# Refining an antibody against a Legionellaceae endospore appendage domain protein

A lysine projects from one strand of the target, an endospore appendages core domain-containing protein from Legionellaceae, and meets a glutamate on the light chain of an antibody Fv. Neighbouring strands and loops make up the rest of the site.

Target: MMKQLNILFLTISMLFTAHQAQAMNLDLAPKGDKVLTNNTMWTIHATCHIHASSAKKTIKIHGVKNNSQVNGKSLNAGQTTSMTVYAEKTVQVTAEPGAQVSIMNLSNEAVQAVCST

Starting antibody: VH: QVQLVQSGAEVKKPGASVKVSCKASGYISTFGNFNWVRQAPGQGLEWMGWIVLSVGTANYAQKVQGRVTMTADTSTSTAYMDLRSLRSDDTAVYYCAREDVILPGGQAYYVWVWGQGTTVTVSS VL: DIVMTQTPLSLSVTPGQPASISCKSSQSLYNEDFEEELYWYLQKPGQPPQLLIYEVSNRASGVPDRFSGSGSGTDFTLKISRVEAEDVGIYYCMQAQSKYRTFGQGTKVEIK

The predicted pose of the binder on its target:
């Protein structure tokens, strides 16, 4: 009884710690690009809050490795899509282990995102 | 500037196989894709599939699934399309087309660069 | 597969006159968050195809402003405001919404 309870507590505690450690900031410079990778052994489910000016901006997203989803749209290796962002936008991201995407800011203004699990 | 040069024309009998090569020169992004598109005489363009260079895997159009293999050799910047069990309705010009999506330094565009085409004739 | 249907299949145009080509998809390409992956190509006589328009309405580099694309959902249009002799050839729409790309049948544009 006590050993089982201790194991469950450690598992829950480690999951909460890993969840809190998954928050990140993304700064995408004007005309800049970044490659993002899920380096973990598990699927990431993240909510990203995008902060930008009120003017509409275009972000290109290219699937590099494995599978990702962005607002429910699948983005497998080789697939490319464009997203319009402005002001405050919320994006749901699912990334399989080893999933990699390339993100390009086609605008002349910086775009920022804060992602948490 | 990317240029694509394809292998020469082929004449084949039904049941044979053909392997078309497509060599890229100039800058090559690791994030690009090679598409294969064919055009039968007097007909429109038919997408056959692509190879995704970042992972080395291919996706095929349903119509040719099971008969085609697409590969790439990054050391020679060459893509290959191998079509097996040829039929007379496989007679076409076969194009490779390089899709570059994102380039380092913020010059990413959808750029399709096409090869000159390879005529494959399948006749008895 | 998403079927792309072009109309007309052939156009004969007096030089300097406008031309309009329709492309319809069997499934909506619309998404509120993403651009529609609808492309237009021109294949001039004896040449491989070349990109004219990407993502519905954006002209590729070097494409004259007499070419314009529009539409959404299942209905897309390519317009040439004033057809010139160099515009002859076969025009194709193509969708890349899925990982399986498909072309329309083509529209042959000729000068009469």
């Amino acid at each position: 009884m006590m050993k089982q309870l201790n194991i469950l507590f450690l598992t829950i505690s480690m999951l909460f710690t890993a969840h809190q450690a998954q928050a990140m900031n993304l700064d995408l410079a004007p005309k800049g690009d970044k490659v993002l990778t899920n380096n973990t052994m598990w699927t990431i489910h993240a909510t990203c809050h995008i902060h930008a000016s009120s003017a509409k901006k275009t972000i290109k997203i290219h699937g590099v490795k494995n599978n990702s989803q962005v607002n429910g749209k699948s983005l497998n290796a080789g697939q490319t899509t464009s997203m319009t962002v402005y002001a405050e936008k919320t994006v749901q991201v699912t990334a399989e282990p080893g999933a990699q995407v390339s993100i390009m800011n086609l605008s002349n203004e910086a775009v920022q995102a804060v992602c948490s699990t | 500037q990317v240029q694509l040069v394809q292998s020469g024309a082929e004449v084949k009998k039904p049941g044979a196989s053909v392997k078309v090569s497509c060599k890229a020169s100039g800058y090559i992004s690791t994030f690009g894709n090679f598409n294969w598109v064919r055009q039968a005489p007097g007909q429109g363009l038919e997408w056959m599939g692509w190879i995704v260079l970042s992972v080395g895997t291919a996706n095929y159009a349903q119509k040719v699934q099971g008969r085609v293999t697409m590969t790439a050799d990054t050391s020679t910047s060459t893509a290959y399309m191998d079509l097996r069990s040829l039929r007379s309705d496989d007679t076409a010009v076969y194009y490779c087309a390089r899709e570059d999506v994102i380039l380092p330094g913020g010059q990413a565009y959808y750029v399709w660069v096409w090869g000159q085409g390879t005529t494959v004739t399948v006749s008895s | 597969d998403i079927v792309m249907t072009q109309t007309p299949l052939s156009l004969s145009v007096t030089p300097g006159q406008p031309a309009s080509i329709s492309c319809k998809s069997s499934q909506s390409l619309y998404n509120e968050d993403f651009e529609e992956e609808l492309y237009w190509y021109l294949q001039k006589p004896g040449q491989p195809p070349q990109l004219l328009i990407y993502e519905v309405s954006n002209r590729a580099s070097g494409v004259p402003d007499r070419f314009s694309g529009s539409g959404s959902g299942t209905d897309f249009t390519l317009k040439i405001s004033r057809v010139e002799a160099e515009d002859v050839g076969i025009y194709y729409c193509m969708q890349a919404q899925s990982k399986y790309r498909t072309f329309g049948q083509g529209t042959k544009v000729e000068i009469k």

Every effect below is computed from a predicted structure of the interface, and neither structures nor outcomes have been checked by experiment. Numbering runs sequentially along each chain, and antibody residues are marked heavy or light.

## 1. Heavy V52I/S54T

Heavy V52 rests against target A77 and G78, while heavy S54 hydrogen-bonds to the backbone of target V64. Mutating both is predicted to destabilize the complex.

The pose shifts, the isoleucine meets target V64 and A77, and the threonine finds no steady partner. The lost hydrogen bond may contribute, though either mutation could be responsible. The starting design remains the running best.

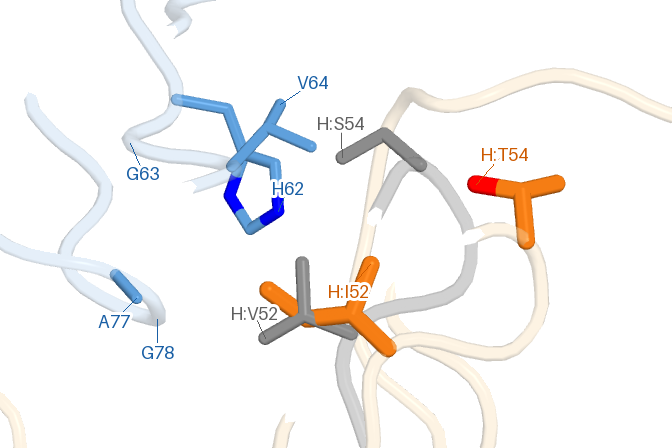
Heavy V52I/S54T near target V64, A77 and G78, with old side chains in gray, new ones in orange and target residues in blue. Here and below, any dashes link polar atoms that lie close in one sampled model; a bond that most other predictions lack is treated as absent in the text.

## 2. Light D33Y/F34Y

Light D33 forms a salt bridge with target K89 and a hydrogen bond to target N71. Light F34 lies against target V70, N71, K73, T81 and M83. With tyrosine at both positions, the antibody is far less likely to bind, by the model.

No reliable pose emerges, so there are no new contacts to interpret. Removing a charge or crowding the phenylalanine's site with a hydroxyl could each be costly.

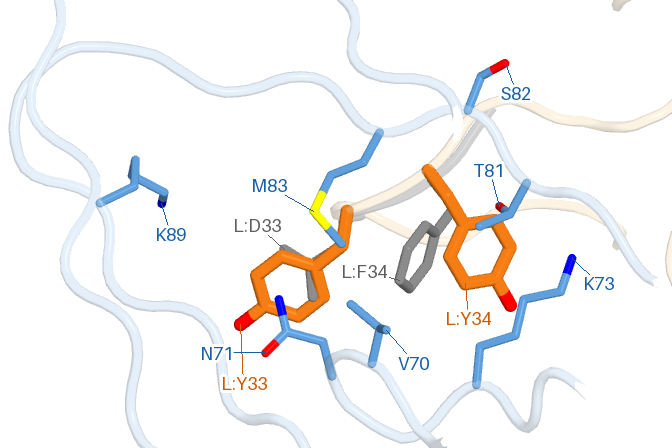
Light D33Y/F34Y with target V70, N71, K73, M83 and K89.

## 3. Heavy Y110E and light R101Y

Heavy Y110, in CDR-H3, leans on target T80, and light R101, in CDR-L3, has no steady target contact. The predicted effect is positive, and this variant becomes the running best.

In a shifted pose, heavy E110 forms a salt bridge with target K60, the lysine paired with light E55 at the start. Light Y101 only grazes target G78. Heavy T30 and N33 gain hydrogen bonds to target S102 and H62, respectively. The new charge pair is a plausible cause, but neither mutation is tested alone.

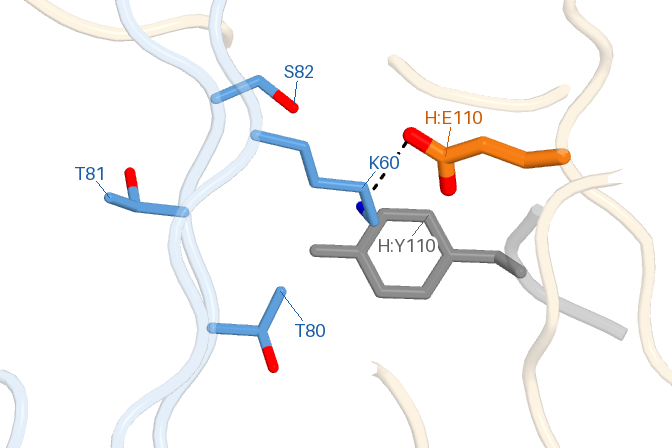
Heavy Y110E with target K60, T80, T81 and S82.

## 4. Light E35I

Light E35, in CDR-L1, pairs backbone to backbone with target S82 and hydrogen-bonds to target T84. The isoleucine variant is expected to be a stronger binder and is carried forward.

The backbone pairing survives, while the bond to target T84 gives way to contact with target T58. A branched nonpolar side chain probably suits this threonine-lined spot better than a carboxylate, which is costly to pull out of water.

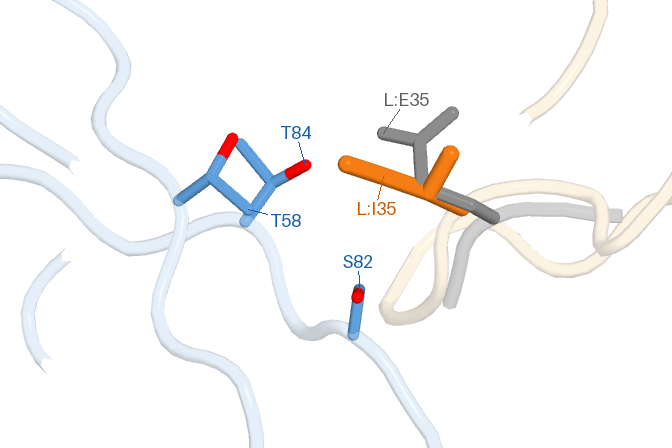
Light E35I among target T58, S82 and T84.

## 5. Heavy F31L/E110A

Heavy F31, in CDR-H1, now spans target D33, K60, H62, S102, I103 and M104, and heavy E110 pairs with target K60. This variant is inferior to the running best by the score.

The pose moves, leaving the leucine against target V64 with a backbone hydrogen bond to target H62. The alanine holds no steady contact. Losing the ring's broad coverage and losing the salt bridge probably both matter.

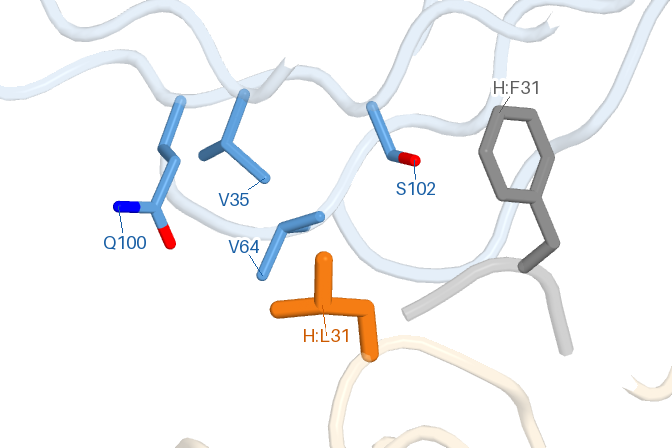
Heavy F31L with target V35, V64, Q100 and S102.

## 6. Heavy F31K

Here heavy F31 alone changes, giving up the ring that covers target K60, M104 and their neighbours. Lysine is predicted to destabilize the complex severely.

It makes only a backbone hydrogen bond to target H62, and heavy T30 loses its bond to target S102. Since leucine also fails to reproduce the ring's contacts, this patch seems to prefer a broad aromatic face. A positive charge near target K60 may add to the penalty.

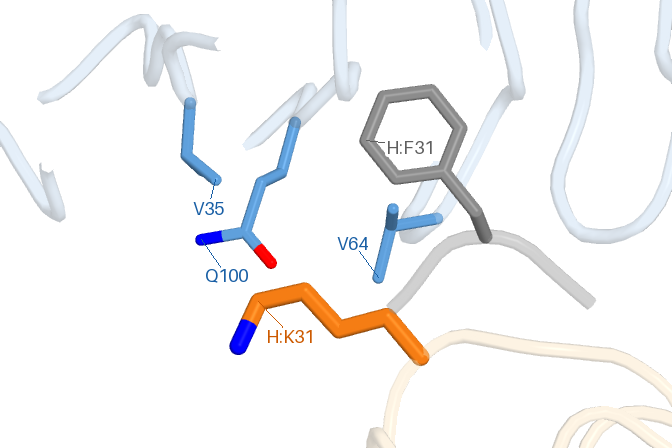
Heavy F31K with target V35, V64 and Q100.

## 7. Heavy V101I and light E37Q/Q97D

Heavy V101 touches target K60 and M104, light E37 hydrogen-bonds to the backbone of target S82, and light Q97 brushes target K73. Together the mutations are predicted to stabilize the complex, and all three enter the running best.

Heavy I101 extends its reach to target L106, light D97 forms a salt bridge with target K73, and light Q37 keeps only glancing contacts. Added nonpolar contact and charge pairing may outweigh the lost hydrogen bond, although the credit cannot be divided.

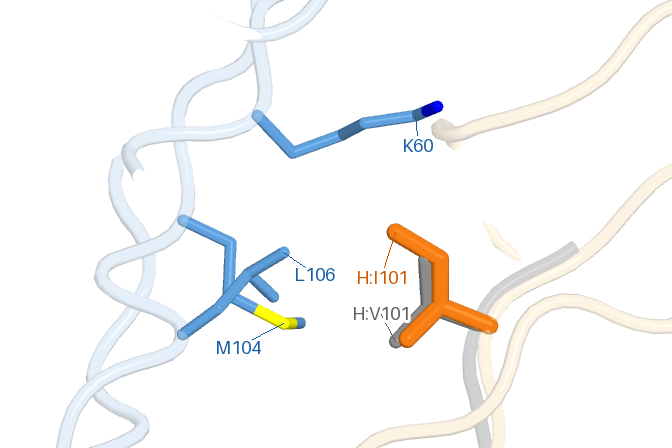
Heavy V101I with target K60, M104 and L106.

## 8. Heavy T30R

Heavy T30 hydrogen-bonds to target S102. With arginine there, the predicted effect is roughly neutral, and threonine stays.

The arginine forms a salt bridge with target D33 and lies along target V35. It apparently trades one polar contact for another of similar worth, so a new salt bridge need not be a net gain.

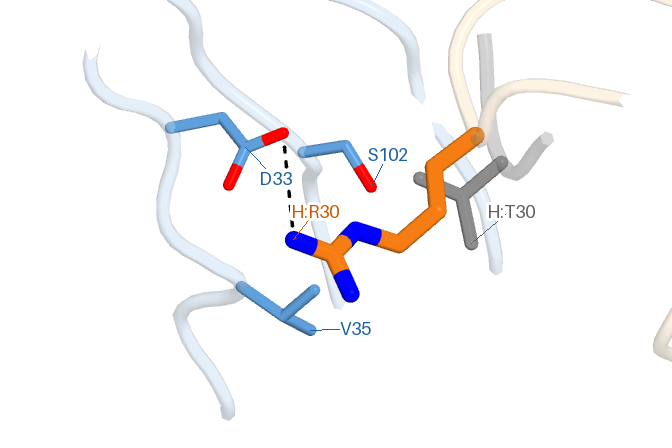
Heavy T30R with target D33, V35 and S102.

## 9. Heavy N33R and light D33N

Heavy N33 hydrogen-bonds to target H62 and the backbone of target G78. Light D33 engages target N71, T84 and K89. The variant is expected to be a much weaker binder than the running best.

The model cannot place it with confidence. Arginine may be too long for the asparagine's niche, and a neutral light N33 cannot form a salt bridge with target K89, but both explanations are conjecture.

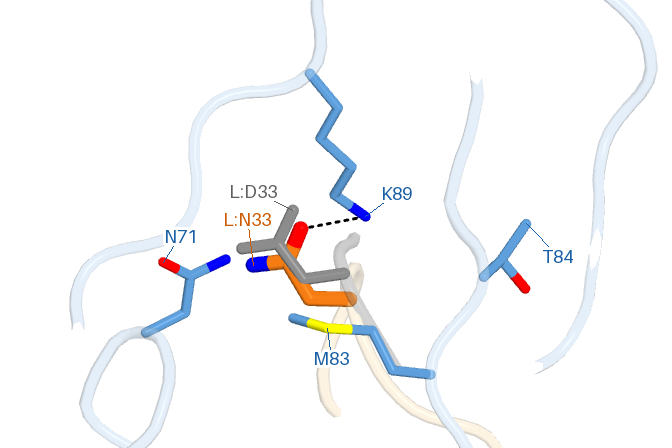
Light D33N with target N71, M83, T84 and K89.

## 10. Heavy W50I and light D97N/K99R

Heavy W50 covers target A77 and G78, light D97 pairs with target K73, and light K99 skims target Q79. The predicted effect is negative.

In the altered pose, heavy I50 retains only target G78, light N97 makes a backbone hydrogen bond to target K73, and light R99 meets target N76. Reduced coverage and the missing salt bridge are both plausible costs.

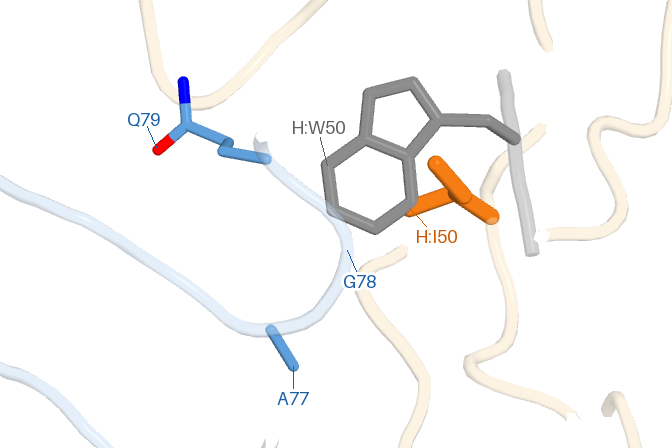
Heavy W50I with target A77, G78 and Q79.

## 11. Heavy L53P/Q107E and light I35E

Heavy L53 has no steady target contact, heavy Q107 grazes target K31, and light I35 sits against target T58 and S82. By the score, this combination is far inferior.

The pose shifts, and neither new heavy residue holds a contact. Light E35 regains target T84 but loses target T58. Reversing variant 4 probably explains part of the drop, and proline may also distort CDR-H2.

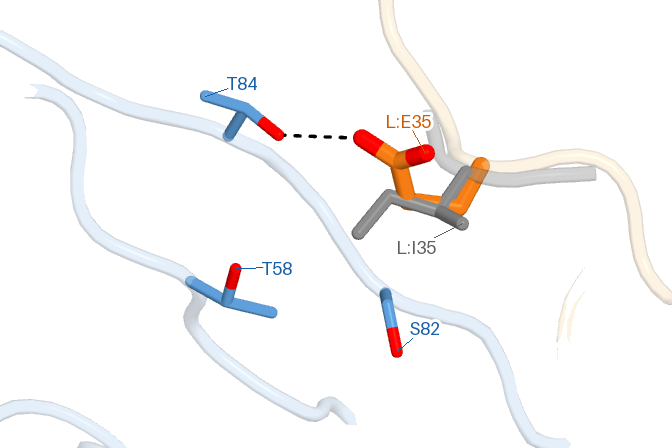
Light I35E with target T58, S82 and T84.

## 12. Heavy V52I

Heavy V52, which touches target A77, now changes without its neighbour. By the model, the isoleucine variant is less likely to bind.

It reaches target V64 and G78 as well, but heavy V55 and T57 lose their contacts with target K65 and A77, respectively. The extra methyl group may displace the rest of CDR-H2, a reading that also fits variant 1.

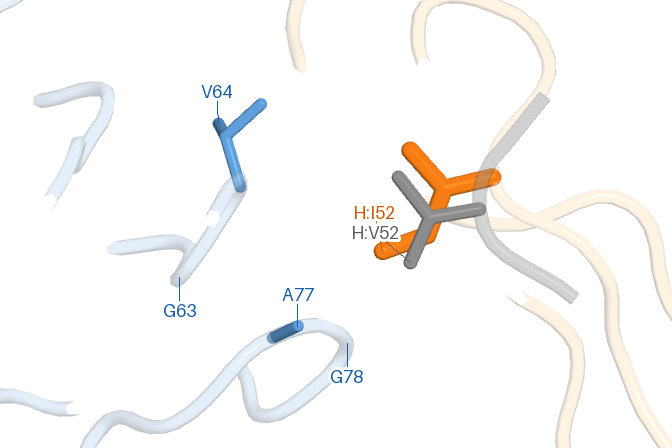
Heavy V52I with target G63, V64, A77 and G78.

## 13. Light D33N/F34P/E55D

Light D33 pairs with target K89, light F34 occupies the patch around target V70 and M83, and light E55 bonds to target K60 and S82. The predicted effect is strongly negative.

Light D55 preserves its predecessor's bonds, but light N33 loses the salt bridge and light P34 no longer touches target N71. Farther away, heavy F31 slips off target D33, S102 and I103. The lost charge and a proline-constrained CDR-L1 may unsettle the wider interface.

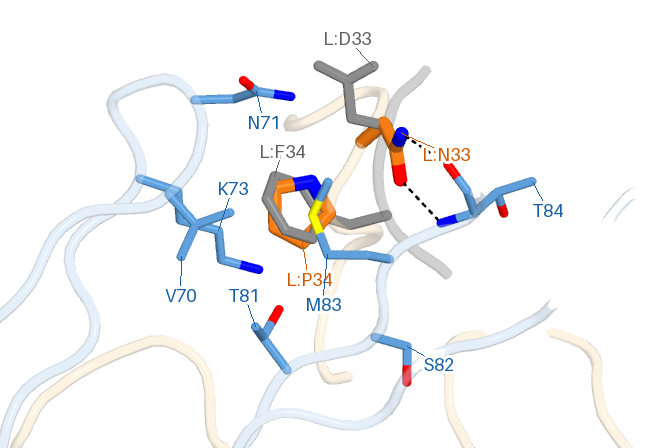
Light D33N/F34P with target V70, N71, K73, M83 and T84.

## 14. Heavy N33F/G106I

Heavy N33 links target H62 and G78 through hydrogen bonds, while heavy G106 lightly contacts target K31 and N108. The pair of mutations is predicted to destabilize the complex greatly.

The phenylalanine touches the same residues without those bonds, the isoleucine just reaches target N108, and the pose shifts. Together with variant 9, this suggests that heavy position 33 needs a small polar residue, though neither variant isolates it.

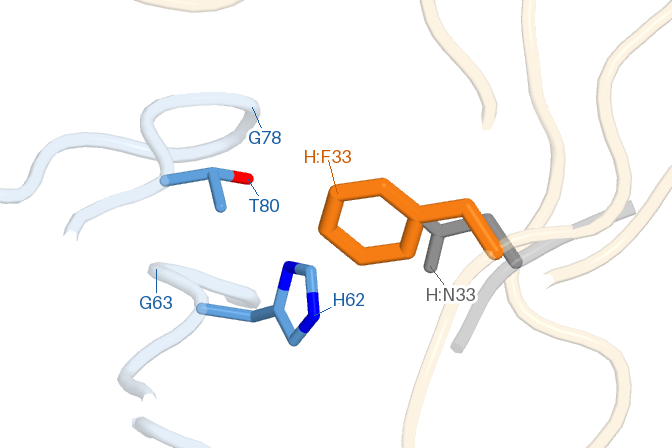
Heavy N33F with target H62, G63, G78 and T80.

## The resulting design and what the target favors

Variant 7 is the overall best and is expected to be a much stronger binder than the start. It carries heavy V101I/Y110E and light E35I/E37Q/Q97D/R101Y.

Final antibody: VH: QVQLVQSGAEVKKPGASVKVSCKASGYISTFGNFNWVRQAPGQGLEWMGWIVLSVGTANYAQKVQGRVTMTADTSTSTAYMDLRSLRSDDTAVYYCAREDIILPGGQAYEVWVWGQGTTVTVSS VL: DIVMTQTPLSLSVTPGQPASISCKSSQSLYNEDFIEQLYWYLQKPGQPPQLLIYEVSNRASGVPDRFSGSGSGTDFTLKISRVEAEDVGIYYCMQADSKYYTFGQGTKVEIK

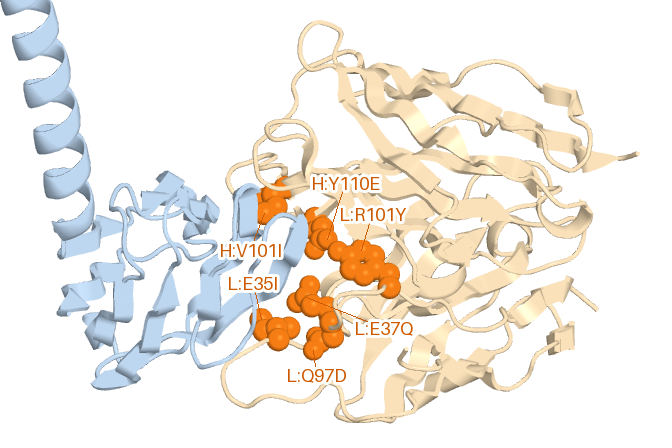
The final complex, with the target in pale blue, the antibody in pale orange and side chains that differ from the start as orange spheres.

The predictions favor acidic side chains facing the target's lysines: heavy E110 and light E55 at target K60, light D97 at target K73, and light D33 at target K89. They also favor aromatic rings at heavy 31, heavy 50 and light 34, isoleucine at light 35 and heavy 101, and a compact hydrogen-bonding residue at heavy 33. Heavy 30 accepts either threonine or arginine.

Single mutations argue against lysine at heavy 31, glutamate at light 35 and isoleucine at heavy 52. With less certainty, the combined variants suggest avoiding bulk at heavy 33, prolines in the contacting loops, and neutral replacements for the acids that meet the target's lysines.